The target is an Fe-containing alcohol dehydrogenase-like C-terminal domain-containing protein from Alternaria arborescens: MISDKCTKEVFRHMEDALAVLLRGLTDYRNGESDNNRSEMFDGIANCQIGARNAMMGLILWNIPMGLSHAIGHQLGSTCGVMHGVTSCIMLAPVLRYNASKSEKQRRLQQSVLGIWNKVLERDEPGLADAVANFVKTLGLPSTLREVGIQEPADIEKVVDSTMTDDFGAMEGMGQKEDVLAILESAKGRETEDGCLDGDAPM

The starting design is a minibinder of 75 residues: MSDEEKLEELMQEFKENPSEETARKLLNFIRELVRRGASKEIKIKAYKFLAEQKEKNGDFKVVEILAEAYMTIIS

In silico complex, binder last:
């Protein structure tokens, strides 16, 4: 839990980080709309700076990063997924899992979400949704299928490897079923007749 | 002195005197450990300590240094 004396500074840090992220998203969208590659690259650079600073804000907020890194390490080592892409896929599912299992994490994530929605002028229902939509906005992979991981054997291998990962153990992940459920939720839907990628109509 | 013994020494110094000075000594050593490719076991020991201590400390300047060390390890 964040100390009362640190709360104000952590809020400001997160607000500043998200303001940079908003600038990055704005420049990216404008560049995309205008077919201006230079403006798109400037937008990406600011998104990277804002994302790094927001990651620091999550750490200051005591949102655990061990499980997403544990699964990400195994995706990288076992399946060859690029390090930066592993977080794009795994952060949102892990945030959702943590919020479902811990009221403390739910409250911390709601606090960050409040800042997210305020600064980015969004109405996201949860922090996991906010992250997933951010990844999609940048056109980055957000599912295991998008990086070629859909076979049950591949999923099972990552589950087994994660169960022995020391960072995952530090976060209190005790059940193989939970890691499997997280990976299945990150899998994405089959691309065929009636397929979806989380873009279902309201 | 081994990396593990040095890490334990710096962690103990921080516990005995939580301050910007002791936090920065720890941060500097952790950066060196990561740069050299230190073992996963040493990094995990530091990770656990940083996670615990940054949650407890009420001095944001100290907490910020600890969080930077934490970020260094998980990157």
């Amino acid at each position: 839990m964040i100390s009362d004396k640190c709360t104000k500074e952590v809020f400001r840090h997160m607000e500043d980080a998200l303001a940079v992220l908003l600038r990055g998203l704005t420049d990216y969208r404008n560049g995309e709309s205008d077919n201006n590659r230079s403006e798109m690259f400037d937008g990406i650079a600011n998104c990277q700076i804002g994302a790094r600073n927001a990651m620091m804000g999550l750490i200051l907020w005591n949102i655990p990063m061990g499980l997403s890194h544990a699964i990400g390490h195994q995706l990288g080592s076992t399946c060859g997924v690029m390090h930066g892409v592993t977080s794009c896929i795994m952060l949102a599912p892990v945030l959702r899992y943590n919020a479902s299992k811990s009221e403390k994490q739910r409250r911390l994530q709601q606090s960050v979400l409040g800042i997210w929605n305020k600064v980015l002028e969004r109405d996201e229902p949860g922090l996991a949704d906010a992250v997933a939509n951010f990844v999609k906005t940048l056109g980055l992979p957000s599912t295991l299928r998008e990086v070629g991981i859909q076979e049950p054997a591949d999923i099972e291998k990552v589950v087994d490897s994660t169960m022995t990962d020391d960072f995952g153990a530090m976060e209190g992940m005790g059940q193989k079923e939970d890691v499997l459920a997280i990976l299945e939720s990150a899998k994405g839907r089959e691309t065929e007749d009636g397929c979806l990628d989380g873009d279902a109509p309201m | 002195m081994s990396d593990e013994e040095k890490l334990e020494e710096l962690m103990q110094e921080f516990k005995e005197n939580p301050s910007e000075e002791t936090a920065r000594k720890l941060l500097n050593f952790i950066r060196e450990l990561v740069r050299r490719g230190a073992s996963k076991e040493i990094k995990i020991k530091a990770y656990k300590f940083l996670a615990e201590q940054k949650e407890k400390n009420g001095d944001f300047k100290v907490v910020e240094i600890l969080a930077e060390a934490y970020m260094t390890i998980i990157s």

The site is largely helical. It includes a hydrophobic stretch of target residues (M55, M56, I59, L60 and M65), with C6, E9 and V10 at one side and F167 and M170 at the other. Among its polar residues are R52, N62, K104 and E171. The binder meets it with helices 3 and 4. All structures and binding outcomes here come from prediction, and none is measured. Each mutant is compared with its parent, the best design up to that point.

The first mutant combines D59→I and F60→V. The binder's loop residue D59 only grazes target C6, whereas its F60, on helix 4, packs against target C6, E9, V10 and L60. In this variant, the predicted interaction with the target is greatly weakened, and no reliable pose emerges. Valine is probably too short to fill the space of the ring, although the two mutations cannot be judged separately.

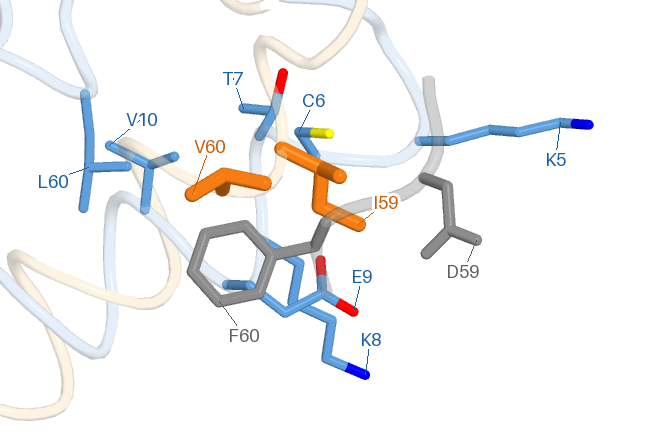
Binder F60→V and D59→I laid onto the parent's pose, with old side chains gray, new ones orange and target residues, including C6, E9, V10 and L60, blue. Dashes in these pictures mark polar contacts in a single prediction; some don't hold up in repeat predictions, and the text doesn't count them.

F60→E alters the same ring alone, in its seat between the target's N-terminal helix and L60. Once it is made, the binder is expected to grip far more loosely than the parent, and it cannot be placed with confidence. A carboxylate is probably costly among these mostly nonpolar neighbours and may also be repelled by target E9.

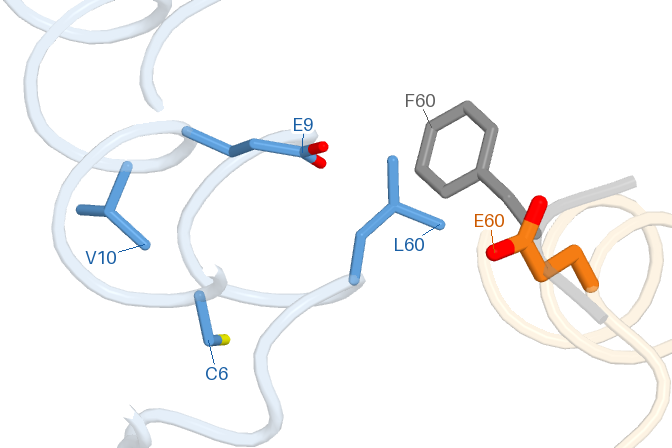
Binder F60→E near target C6, E9, V10 and L60.

E55→Y replaces a helix 3 glutamate that forms a salt bridge with target K104, lies against target M1 and N62, and hydrogen-bonds to the M1 backbone. With tyrosine present, the binder's predicted hold loosens, and its position becomes uncertain. Loss of the charge that pairs with K104 is a plausible cause.

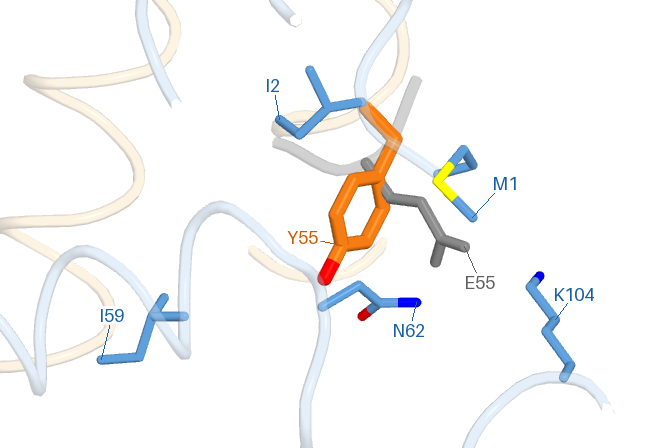
Binder E55→Y near target M1, N62 and K104.

Y70→K changes a helix 4 tyrosine that rests on target I59. Relative to the parent, it is predicted to be roughly neutral for binding. Lysine still packs against I59, presumably through the hydrocarbon part of its side chain, while binder E55 no longer packs against target N62. The mutation is not retained.

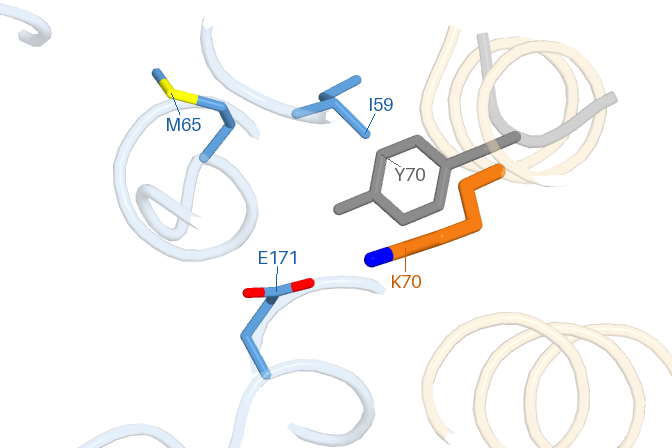
Binder Y70→K near target I59, M65 and E171.

A67→Y enlarges a helix 4 alanine that sits against target L60. Following this mutation, the modelled complex shows severely impaired binding and has no dependable arrangement. The helix probably lies too close to the target here to accommodate an aromatic ring.

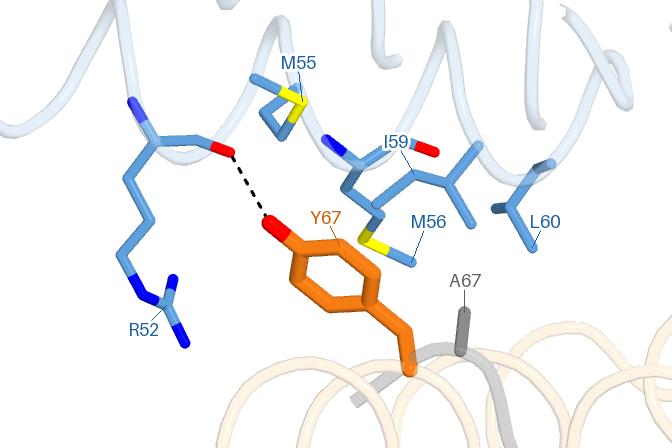
Binder A67→Y near target M56, I59 and L60.

V63→I adds one carbon to a helix 4 residue in marginal contact with target C6 and L60. In this variant, the computed interaction is much weaker, and no trustworthy pose is found. Crowding is possible, but such sparse contacts do not explain so large an effect.

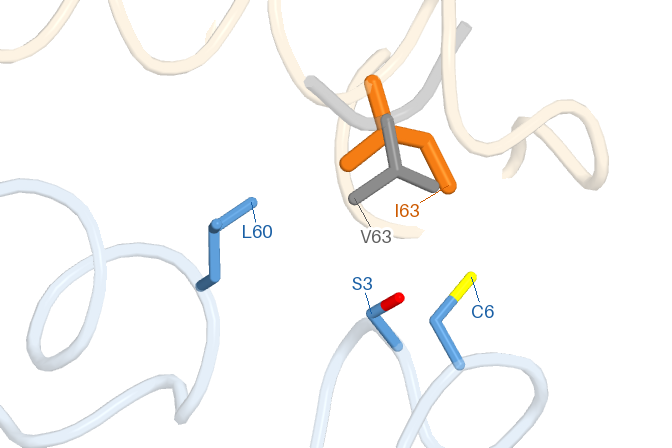
Binder V63→I near target S3, C6 and L60.

E64→K reverses the charge of a helix 4 residue that just brushes target L60. Once it is made, the binder is predicted to grip more tightly than the parent, and this mutant becomes the new parent. Lysine makes the same faint contact, so direct packing does not account for the gain. A more favorable charge balance near acidic residues, such as target E9, is one possibility.

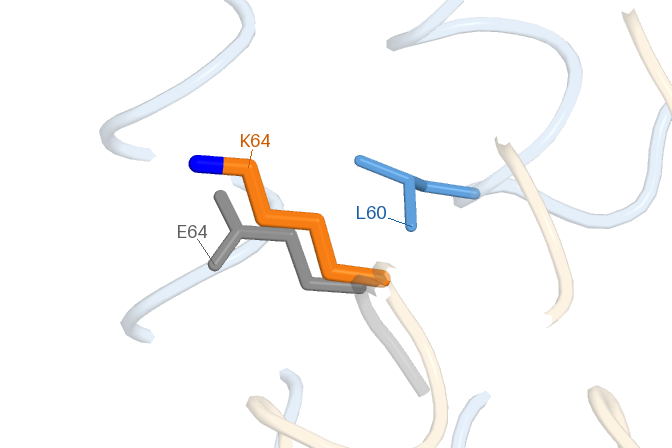
Binder E64→K near target L60.

K54→I and A67→G are introduced together. The binder's K54, on helix 3, packs against target I59 and hydrogen-bonds to both its backbone and target N62; the binder's A67 lies on target L60. With both mutations present, the predicted hold tightens, and both are carried forward. I54 gives up the hydrogen bonds and packs against L60, while G67 only skims target M56, I59 and L60. Binder E55, F60 and V63 gain packing against target M1, H13 and L60, respectively. A nonpolar side chain beside L60 and a smaller residue on helix 4 may let the surfaces settle together, but neither mutation can be credited alone.

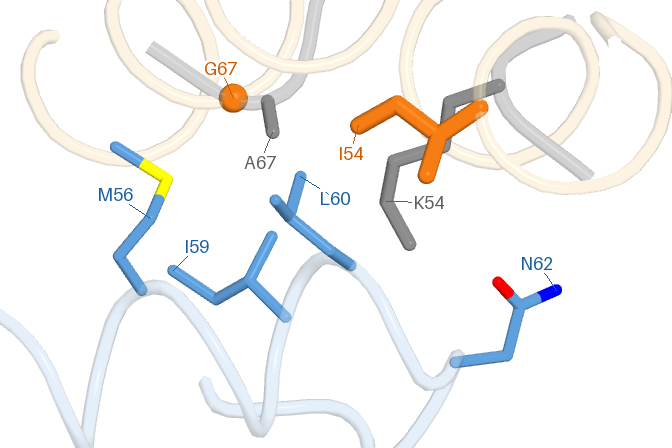
Binder K54→I and A67→G near target M56, I59, L60 and N62.

I54→T puts a smaller, polar residue in place of the isoleucine lying against target L60. It is predicted to be strongly detrimental to binding. Threonine still reaches L60, and binder F60 gains packing against target C6, but the other side of the interface suffers: binder Y47 leaves target G66, Y70 loses a hydrogen bond to the target M65 backbone, and I74 no longer packs against M65. The larger side chain may therefore help set the angle of the whole binder.

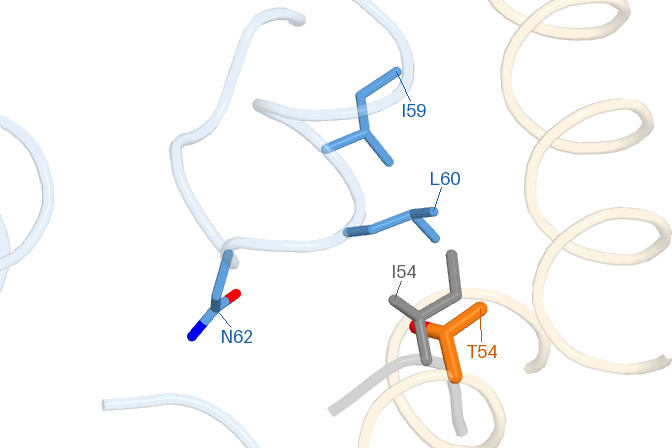
Binder I54→T near target I59, L60 and N62.

N57→K lengthens a residue in the binder's loop between helices 3 and 4, where asparagine scarcely reaches target C6. Following this mutation, the complex shows improved predicted binding, and K57 joins the parent. The lysine packs against C6 and hydrogen-bonds to target N62 and the L60 backbone. Binder I54 adds contact with target I59, while the packing that E55, F60 and V63 had gained is lost. The new hydrogen bonds probably outweigh those losses, and they give N62 a partner like the one it had in binder K54.

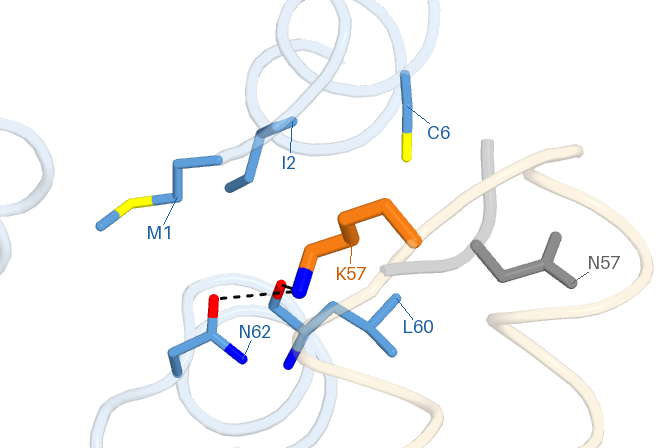
Binder N57→K near target C6, L60 and N62.

Y70→I alters a tyrosine that, in the current parent, packs against target I59 and M65 and hydrogen-bonds to the M65 backbone. In this variant, the modelled interaction is weakened. Isoleucine keeps only the I59 contact, and binder I54 loses its own packing there. Binder Y47 picks up a hydrogen bond to the M65 backbone and V63 packs against target C6, apparently without making up the loss. Lysine may have been tolerated earlier because Y70 did not yet engage M65 in that parent.

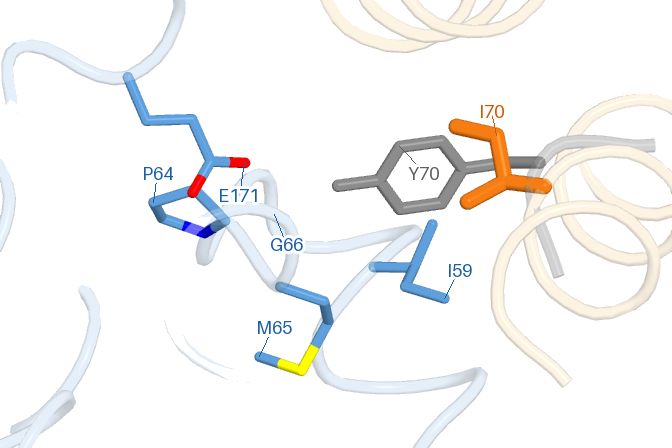
Binder Y70→I near target I59, P64, M65 and G66.

G67→N and I73→V both fall on helix 4, where G67 lightly touches target M56, I59 and L60, and I73 lightly touches target F167 and M170. Once they are made, the binder is expected to grip far more loosely, with no well-defined pose. Asparagine may crowd the hydrophobic surface, as tyrosine probably does at this position, though a contribution from V73 cannot be excluded.

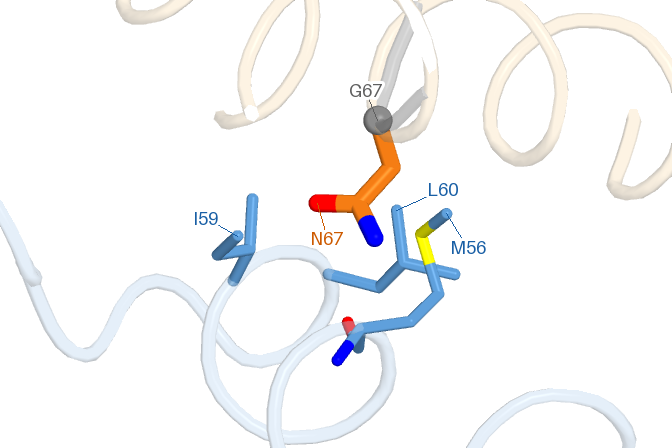
Binder G67→N laid onto the parent's pose, near target M56, I59 and L60.

K64→L and M71→G also lie on helix 4. The binder's K64 is at the fringe of target H13, M56 and L60, whereas its M71 packs against target R52, M55, M56 and I59. With both present, the predicted hold loosens sharply, and the binder has no reliable placement. Glycine would leave a gap where methionine was and could destabilize the helix, but the loss of the lysine's charge may matter too.

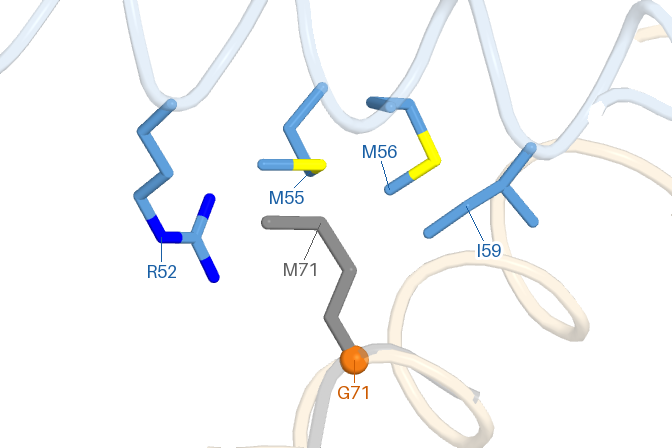
Binder M71→G laid onto the parent's pose, near target R52, M55, M56 and I59.

Y70→F removes only the hydroxyl from the tyrosine that lies on target I59 and M65 and bonds to the M65 backbone. It is predicted to be highly detrimental to binding, and no convincing pose results. This suggests that the hydrogen bond matters in this parent, although the contacts do not explain why phenylalanine fares worse than isoleucine, which also lacks a hydroxyl.

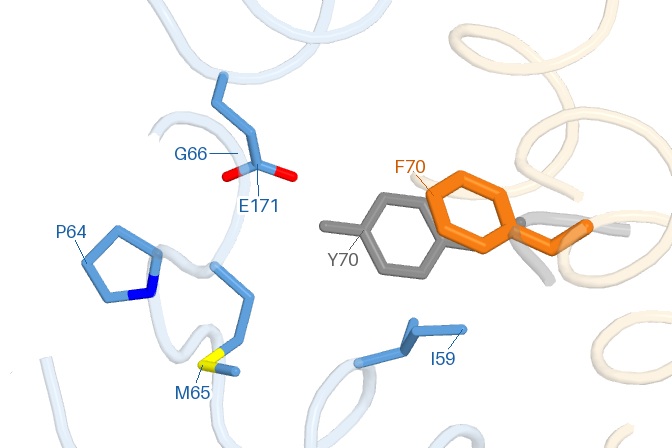
Binder Y70→F near target I59, M65 and G66.

K6→R, on the binder's helix 1, is paired with S19→T in a loop; neither original residue makes lasting contact with the target. Following these mutations, the complex shows essentially unchanged predicted binding. The replacements are conservative and likewise stay clear of the target, which probably explains the result. Neither is kept.

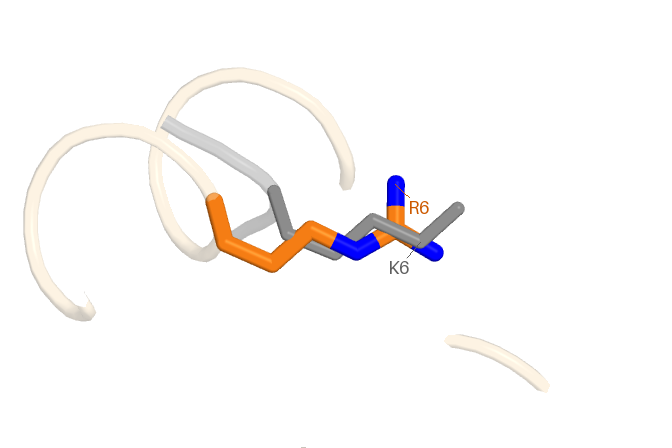
Binder K6→R, with no target residue close enough to be drawn.

K57→M replaces the loop lysine that packs against target C6 and hydrogen-bonds to target N62 and the L60 backbone. In this variant, the predicted interaction is greatly weakened. Methionine forms neither bond and only grazes target S3 and C6. Binder I54 and F60 lose packing against target I59 and L60, respectively, although binder F60, V63 and I73 gain it against target H13, L60 and F167. Since methionine is similar in length, the lysine's amino group is probably what counts.

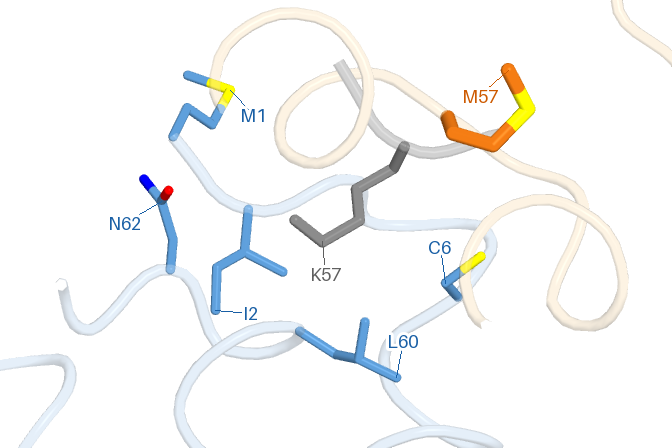
Binder K57→M near target C6, L60 and N62.

The best design carries K54→I, N57→K, E64→K and A67→G. It is predicted to bind far better than the starting design, with a confidently modelled interface. Its sequence is: MSDEEKLEELMQEFKENPSEETARKLLNFIRELVRRGASKEIKIKAYKFLAEQIEKKGDFKVVKILGEAYMTIIS

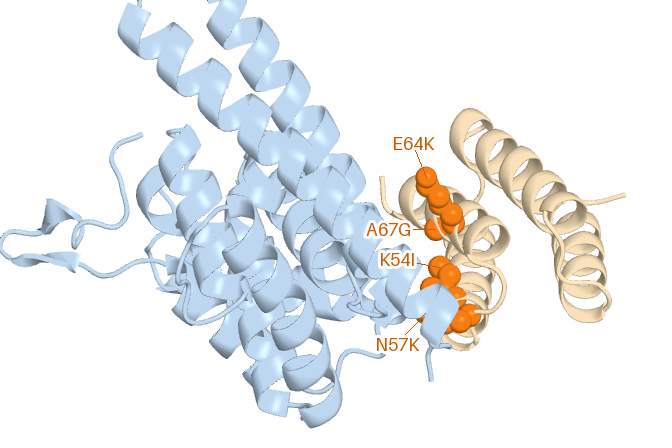
The whole final complex, with the target pale blue, the binder pale orange and the side chains that differ from the start as orange spheres.

The predictions favor a binder that covers the target's hydrophobic stretch with closely fitted side chains: an aromatic F60 against target C6, V10 and L60, a nonpolar I54 against target I59 and L60, and a very small residue at binder position 67. Binder M71 lies over target M55, M56 and I59, though it is never mutated alone. Binder I44, Y47 and I74 extend the modelled surface to target M170, M65 and H69, but their individual contributions are untested.

Around this core, the predictions favor specific polar partners: binder K57 for target N62 and the L60 backbone, the Y70 hydroxyl for the target M65 backbone, and E55 for target K104. They also prefer lysine to glutamate at binder position 64. The salt bridge from binder E68 to target R52 and the hydrogen bond from binder Y47 to target E171 are present in both the starting and final models. The changes to avoid, on these predictions, are added bulk at binder positions 63 and 67, a negative charge at 60, a small polar residue at 54, and replacements that remove the charge at 55 or the hydrogen-bond donors at 57 and 70.